Redesigning a minibinder for dihydropteridine reductase

The target is dihydropteridine reductase from Ecdysozoa.

Target sequence: MWRQSVWSAAIAASIAVKNLKEGGLVTLPGAKPALGPTPGMIGYGMAKAAVHQLTKSLAAEKSGLPPNCLTVAILPVTLDTPMNRKWMPNADFSTWTPLEFVAEALYYNRLLDENYDPFNTCRLFLRWSRGEDRPPNGSLVQMVTKNFRTELLLA

Starting binder sequence: MTLEELLEEAKKRNIDIAVHVDSSGDVFIIRNKSDSPESDKLFFEITAEALEKAAEAAKKRQQ

This is the structural model for those sequences.
């Protein structure tokens, strides 16, 4: 699993370098725990730290990407699921991203309701792909959930 | 995920958009700069589907 995670990120980077045009977008799957030590999950922590490093390397001027591309890593804090509650009984569950939020994205997108938009993550990716409201190139972007709202925080 | 799988997904979705979810629920997005409302709609739909699959993978891992 850890080797597969690094390998998939390396494949994505290679495809981006070969195919991405000026102003393009790349997102890679990071992890907030890998910003620090991960005892008990050493392989996971190493793999995600490698993804974070790759993100920074793709953002560098000599990466091979065309101008004005955005490369970011998305770091979810922790998904609010029954198994995560079982494994972390002392965690503050009010900070978890609700699983139901992710599951509703497909249905809501088809309605395009301008008065209500529960899919902030998809909307941010869309804005970023338009070159709008982009974080700094190479950022590790935390998805932080509080009171069932997901916000982005730069690490 | 294999390189061939990622390339085939990109071709299925349009050469300007590649969105992939692996068995761990990790999401990878590669997209050229937005150039039309139709492309934006497709990107939004593909990305929403990927996030749903990521949530399902997380659920399965929790069981």
């Amino acid at each position: 699993m850890w080797r597969q995670s690094v390998w998939s990120a390396a494949i994505a980077a290679s495809i981006a370098v070969k195919n991405l045009k000026e102003g393009g977008l790349v997102t890679l799957p990071g992890a907030k725990p890998a910003l620090g030590p991960t005892p008990g999950m050493i392989g996971y922590g190493m793999a995600k730290a490698a993804v974070h490093q790759l993100t920074k390397s793709l953002a560098a001027e000599k990466s091979g990407l065309p101008p004005n591309c955005l490369t970011v890593a998305i770091l979810p804090v922790t998904l609010d699921t029954p198994m995560n509650r079982k494994w972390m009984p002392n965690a503050d569950f009010s900070t978890w991203t609700p699983l139901e939020f992710v599951a509703e994205a497909l249905y809501y997108n088809r309605l395009l309701d301008e008065n209500y938009d529960p899919f902030n993550t998809c909307r941010l990716f869309l804005r970023w792909s338009r070159g709008e409201d982009r974080p700094p190139n190479g950022s590790l972007v935390q998805m932080v959930t509080k009171n069932f709202r997901t916000e982005l925080l730069l690490a | 995920m294999t390189l061939e799988e990622l390339l085939e997904e990109a071709k299925k979705r349009n050469i300007d958009i590649a969105v992939h979810v692996d068995s761990s629920g990790d999401v990878f997005i590669i997209r050229n700069k937005s150039d039309s409302p139709e492309s934006d709609k497709l990107f939004f739909e593909i990305t929403a589907e990927a996030l749903e699959k990521a949530a399902e993978a997380a659920k399965k891992r929790q069981q």

All structures and outcomes here are computed predictions, not laboratory measurements.

1. As a variant of the starting design, N32H/F43D/F44Y is predicted to be a far weaker binder. It cannot be placed reliably on the target. Originally, binder Asn32 hydrogen-bonds to the backbone of target Lys21, while binder Phe43 and Phe44 cover target Phe119, Cys122, Phe125 and Leu126. A carboxylate on that hydrophobic patch is probably costly, though no substitution is tested alone.

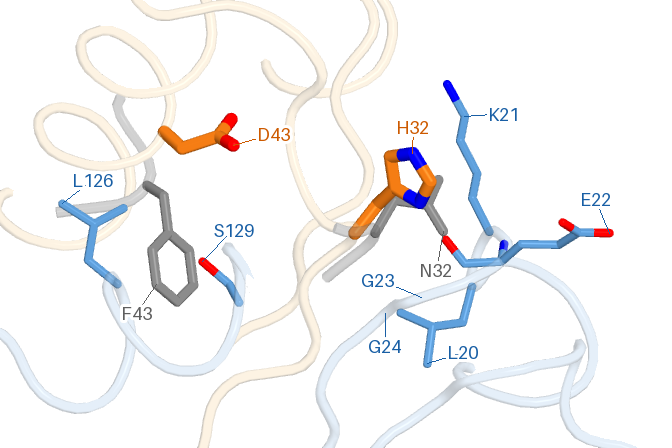
N32H and F43D near target Lys21 and Leu126, with old side chains in gray, new ones in orange and target residues in blue. Throughout, dashed lines are the polar contacts of just the one model drawn; the text counts only contacts that most of the models share.

2. R31E/F44L/Q62R against the parent, the best design so far: a large predicted advantage to the parent. Again no credible complex emerges. The substitutions remove the side chains that hydrogen-bond to target Ser129 (binder Arg31) and Thr81 (binder Gln62), and take away the ring lying against target Phe119 and Cys122. Any of these could matter.

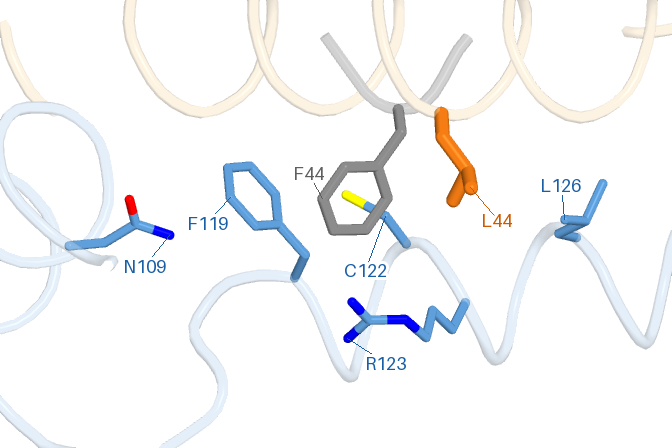
F44L beside target Asn109, Phe119 and Cys122.

3. The model suggests that D26H/I29E/D40V severely hinders recognition of the target. The variant's placement is uncertain, so only the parent offers clues. Binder Asp26 and Asp40 form salt bridges with target Lys48 and Arg130, which neither replacement can make. Binder Ile29 pairs its backbone with target Thr27 and rests against target Phe125, probably a poor setting for glutamate.

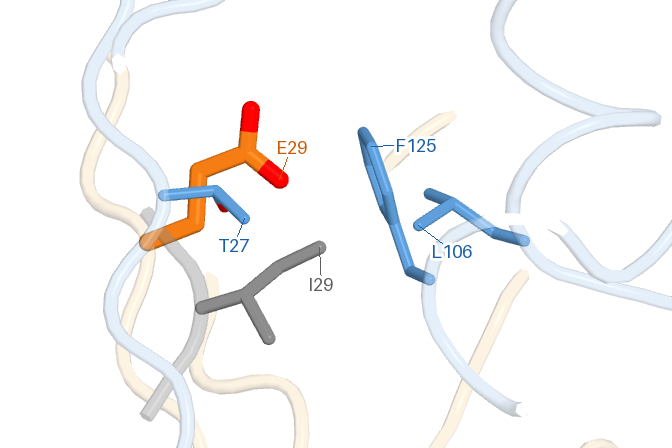
I29E near target Thr27, Leu106 and Phe125.

4. The binder with L3Y/E52I/K59Y is a stronger predicted hit than the parent. In the binder's first helix, Tyr3 keeps the contact with target Ile11 and also reaches target Ile15. In the second, Ile52 meets target Pro118, where the glutamate only grazed target Leu106. Added nonpolar contact may explain the gain, although binder Tyr59 gives up the lysine's contact with target Leu99. All three substitutions are carried forward.

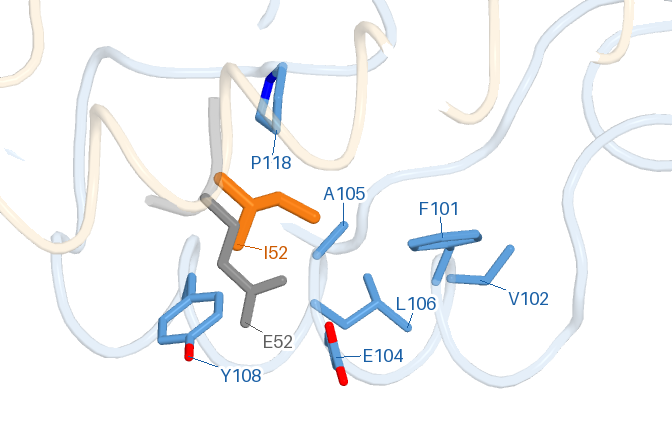
E52I with target Leu106, Pro118 and neighboring residues.

5. N32F/E45M/L51Q is predicted to disfavor binding. Binder Phe32 spreads over target Ile15, Asn19 and Leu20, but has no side-chain group for hydrogen bonding. Binder Gln51 largely loses the leucine's fit against target Pro118, Thr121 and Cys122, while position 45 stays off the interface. The new ring evidently cannot offset the losses.

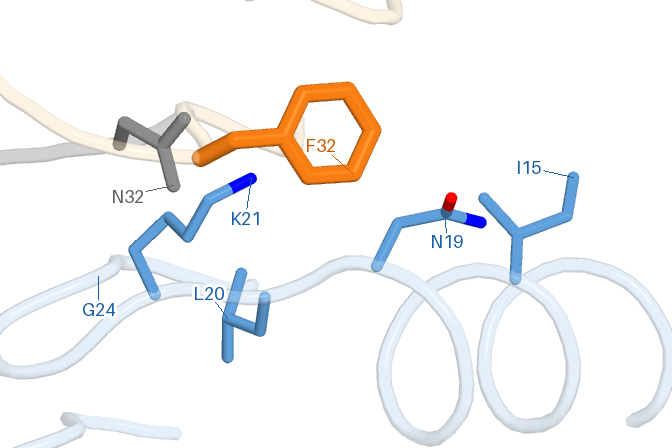
N32F beside target Ile15, Asn19, Leu20 and Lys21.

6. Applied to the parent, L7Y/D40E/Y59M yields a looser binder in the prediction. Binder Glu40 preserves the salt bridge to target Arg130, Tyr7 reaches target Ile15 and Asn19, and Met59 finds target Val102. These local changes do not explain the decline, though binder Met1 and Leu6 lose contacts with the target's first helix.

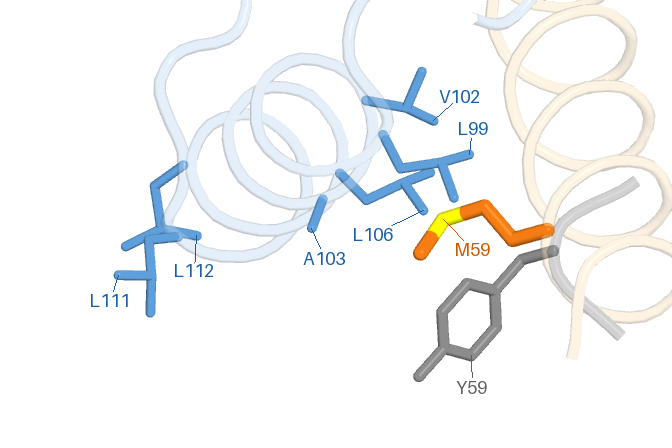
Y59M near target Leu99, Val102, Ala103 and Leu106.

7. As a variant of the parent, M1H/L6Y/A54S is expected to bind about equally well. Binder His1 and Tyr6 abandon their predecessors' contacts with target Ser8, Ile11, Ala12 and Ile15, and position 54 remains uninvolved. Those contacts may be dispensable, or offset as binder Ile30 and Asn32 reach target Leu20. The parent is kept.

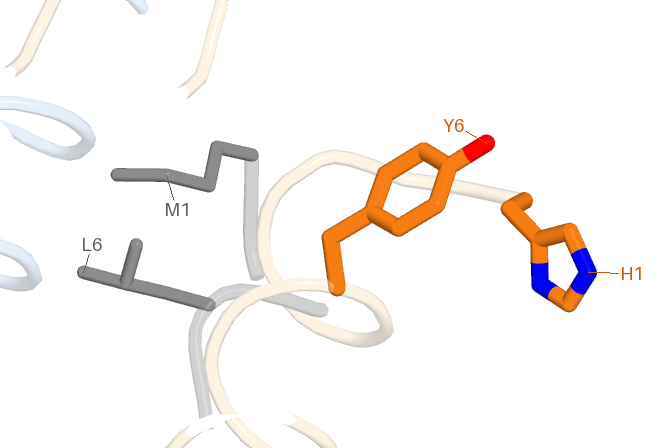
M1H and L6Y, with the old binder laid onto the new pose and no target residue near enough to draw.

8. L6Q/D16Q/L51I against the parent: the predicted advantage goes to the parent. The binder moves on the target, and its Ile51 only brushes target Thr121 and Cys122, suggesting that a branch close to the backbone fits poorly here. Binder Gln6 disengages, but so did Tyr6 without a net penalty. Binder position 16 stays marginal to target Lys21.

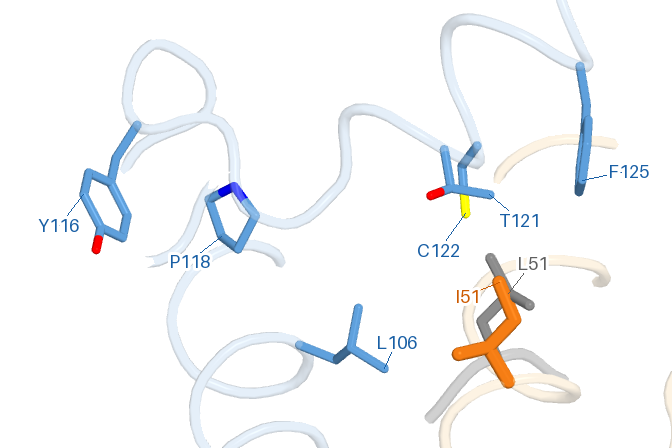
L51I near target Pro118, Thr121, Cys122 and Phe125.

9. The model suggests that Y3S/L7M/R31Q greatly hinders recognition. Binder Ser3 loses the tyrosine's contacts with target Ile11 and Ile15, Met7 makes none that persist, and the binder repositions. Its Gln31 keeps the backbone pairing with target Leu25 but no longer hydrogen-bonds to target Ser129. Weakening both the helix and strand contacts may be too much at once.

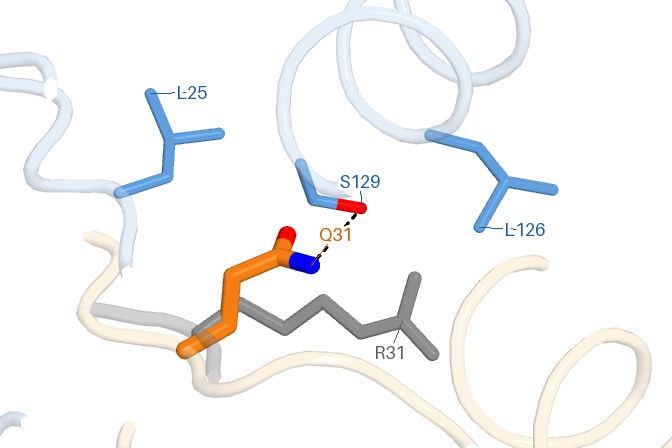
R31Q with target Leu25, Leu126 and Ser129.

10. The binder with A18H/S24D/L51Y is a stronger predicted hit than the parent. It settles into a different position, with binder Tyr51 against target Phe125 instead of the leucine's site around Pro118. Ring-to-ring contact plausibly offers something glutamine and isoleucine could not. Binder His18 also gains target Ile15, which Tyr3 releases, and Asp24 skims target Gln4 and Ser5, so the credit cannot be assigned. This becomes the parent.

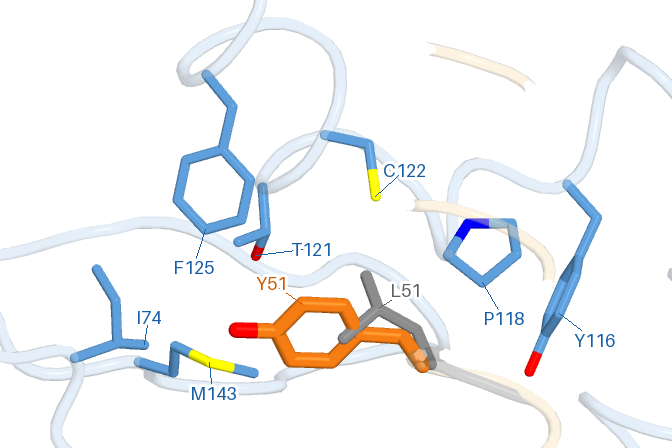
L51Y among target Ile74, Pro118, Phe125 and Met143.

11. H20L/F28E/F44M is predicted to disfavor binding. Binder Glu28 gains a hydrogen bond to target Ser8, but brings a charge among target Ala12, Leu28 and Pro29, a site likely better suited to a hydrocarbon. Binder Met44 trades target Phe119 for Leu126, losing an aromatic pairing, while Leu20 remains peripheral.

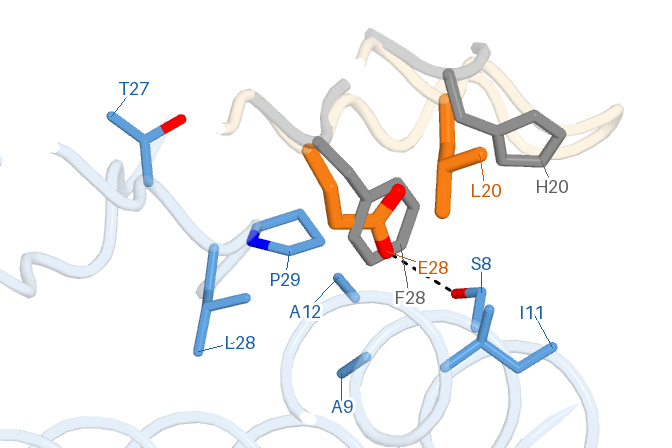
F28E and H20L near target Ser8, Ile11, Ala12 and Pro29.

12. Applied to the parent, F28I/K33L/A58E yields a binder predicted to be roughly equivalent. Binder Ile28 retains target Ser8, Ala12 and Pro29, so a sizable aliphatic group seems able to stand in for the ring. Binder Leu33 adds target Arg130 and Glu58 meets target Leu79, while Ile30 loses target Ala16 and Val26. Nothing is carried forward.

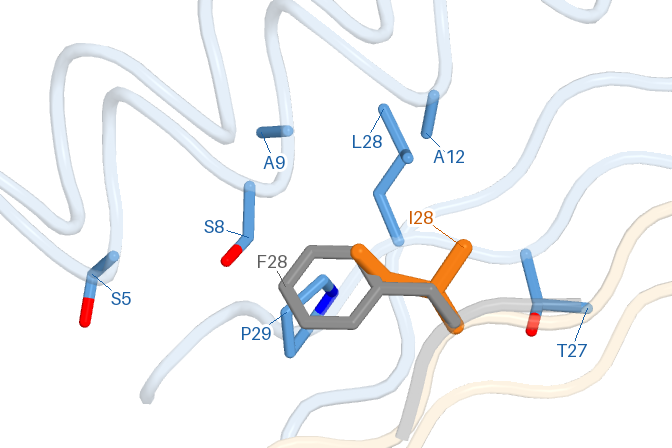
F28I beside target Ser8, Ala12 and Pro29.

13. As a variant of the parent, F28I/K33P/R61K is expected to be a similarly effective binder. Binder Ile28 now touches target Trp7, Ala12, Ile15 and Pro29, again appearing tolerated. In the loop after the binder's second strand, Pro33 lies against target Glu22 and Gly23, and position 61 stays clear of the target. The parent stands.

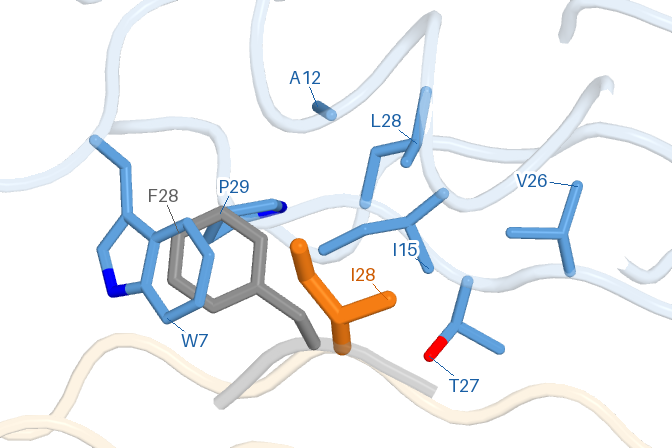
F28I with target Trp7, Ala12, Ile15 and Pro29.

14. D26N/R31Y/K33H against the parent: the predicted advantage goes to the variant. Binder Asn26 replaces the salt bridge to target Lys48 with a hydrogen bond, so a charge is not essential there. Binder Tyr31 keeps the backbone pairing with target Leu25 and lies against Ser129 without the arginine's hydrogen bond, which cannot be essential either. Binder His33 moves from target Gly23 to Ser129 and Arg130, and Asp16 gains a salt bridge to target Lys21. The rings may cover this helix end better, and all three substitutions are kept.

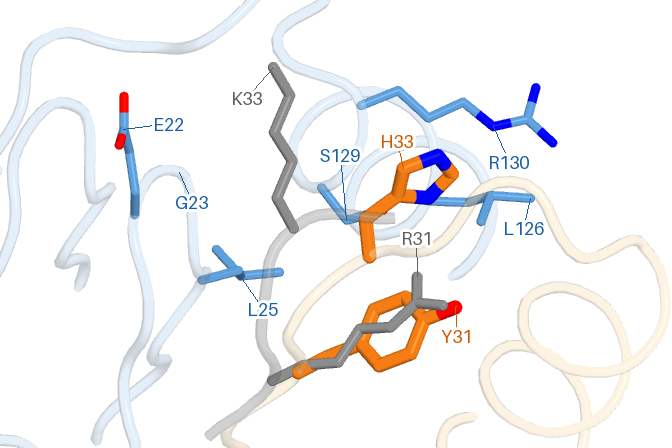
R31Y and K33H near target Gly23, Leu25, Ser129 and Arg130.

15. The model suggests that D16E/N32W/F43Y strongly hinders recognition. Binder Glu16 retains the salt bridge to target Lys21, making it the least likely cause. Binder Trp32 still touches the target but forfeits the asparagine's hydrogen bonds to the backbone of target Asn19 and Lys21. Binder Tyr43 loses target Phe125, perhaps because its hydroxyl fits the nonpolar patch poorly.

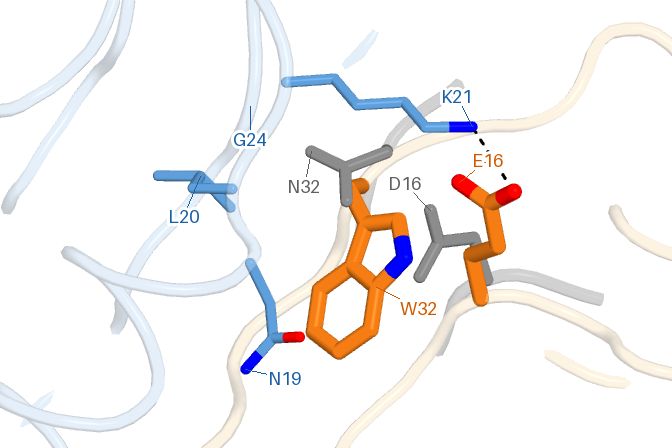
N32W and D16E beside target Asn19, Leu20 and Lys21.

16. The binder with F28A/Y31R/I52E is a much weaker predicted hit than the parent. Binder Ala28 is too short to fill the space the phenylalanine occupies among target Ala12, Ile15, Val26 and Leu28. The other substitutions restore starting residues, with binder Arg31 hydrogen-bonding to target Ser129 and Glu52 to target Asn109. These bonds apparently cannot repay the lost bulk, and binder His33 also leaves target Ser129 and Arg130.

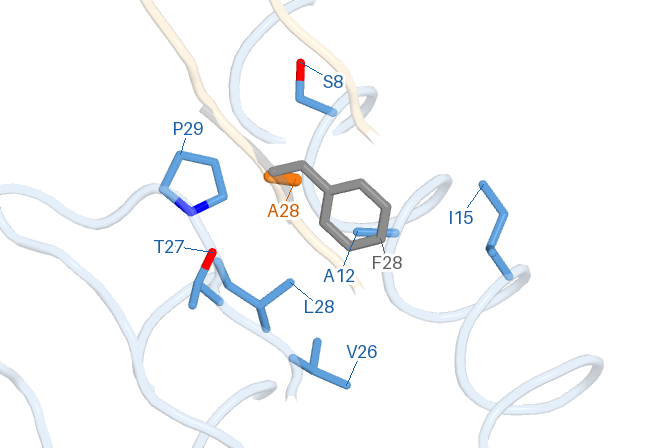
F28A among target Ala12, Ile15, Val26 and Leu28.

17. D22V/N26Q/N32R is predicted to disfavor binding sharply. The model finds no dependable arrangement, so explanations are tentative. Binder Asp22 had no lasting target contact. Gln26 lengthens the binder side chain that meets target Lys48, and Arg32 replaces a short backbone-binding amide with a long cation near target Lys21.

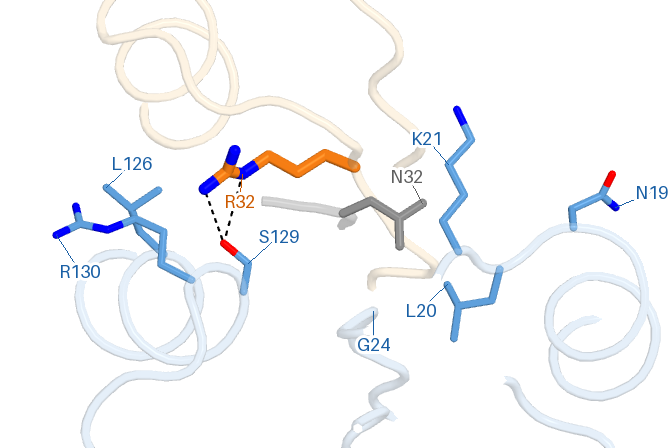
N32R near target Asn19, Leu20, Lys21 and Arg130.

18. Applied to the parent, F28Y/Y31E/N32Y yields a far looser binder in the prediction. Binder Tyr28 hydrogen-bonds to the backbone of target Ser5 but leaves the hydrophobic site around target Ile15 and Val26. Binder Glu31 keeps only its backbone pairing with target Leu25, and Tyr32 touches target Asn19 without the asparagine's hydrogen bonds. Each loss probably contributes.

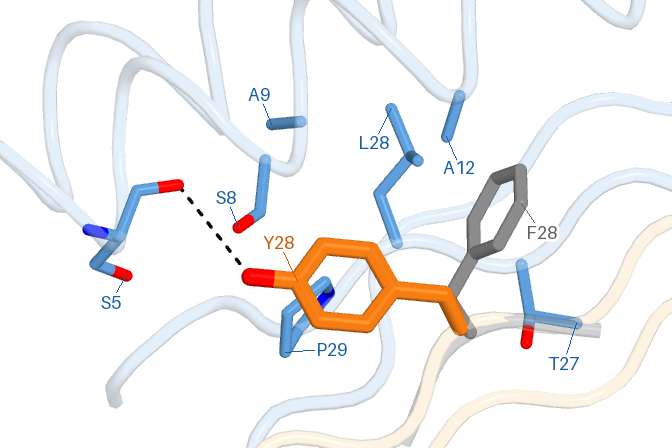
F28Y beside target Ser5, Ser8, Ala9 and Pro29.

The best design is that of trial 14, predicted to bind far better than the start. It carries L3Y, A18H, S24D, D26N, R31Y, L51Y, E52I, K59Y and K33H.

Final binder sequence: MTYEELLEEAKKRNIDIHVHVDSDGNVFIIYNHSDSPESDKLFFEITAEAYIKAAEAAYKRQQ

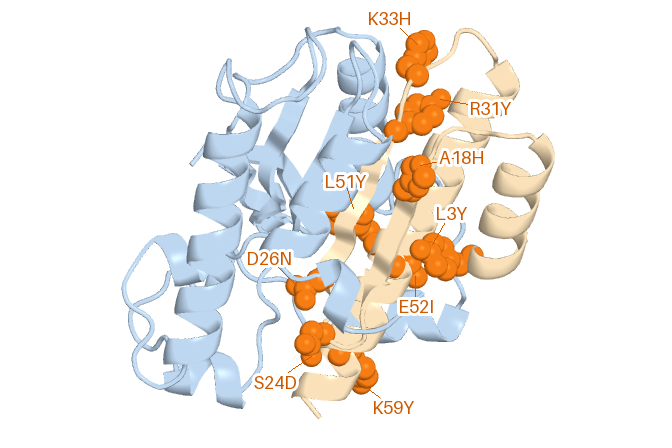
The whole final complex, with the target in pale blue, the binder in pale orange and side chains that differ from the start as orange spheres.

The predictions favor a binder that pairs a strand with the target's own and lays a helix over the neighboring hydrophobic surface. Because substitutions came in threes, preferences at single positions are inferences. On the strand, binder Ile29 and Tyr31 make backbone hydrogen bonds with target Thr27 and Leu25. Binder positions 28 and 30 suit large nonpolar side chains facing target Ile15 and Val26. At 28, phenylalanine or isoleucine serves, whereas variants with alanine, glutamate or tyrosine rank lower.

Along the binder's second helix, the predictions favor Phe43, Phe44 and Tyr51 over the target surface formed by Ile74, Phe119, Cys122, Phe125, Leu126 and Met143. In the final complex, binder Tyr59 also settles against target Leu99, Val102, Ala103 and Leu106.

Polar groups secure the edges. Binder Asn32 bonds to the backbone of target Asn19 and Lys21, and every variant replacing it ranks lower. Binder Asp16 and Asp40 pair with target Lys21 and Arg130, Asn26 and Gln62 hydrogen-bond to target Lys48 and Thr81, and the rings of Tyr31 and His33 cover target Ser129. The predictions argue against adding charges or hydroxyls at binder positions 28, 43 and 44, shrinking the hydrophobic anchors, placing glutamate at 29 or 31, and trading the hydrogen bonds of Asn32 for bulk.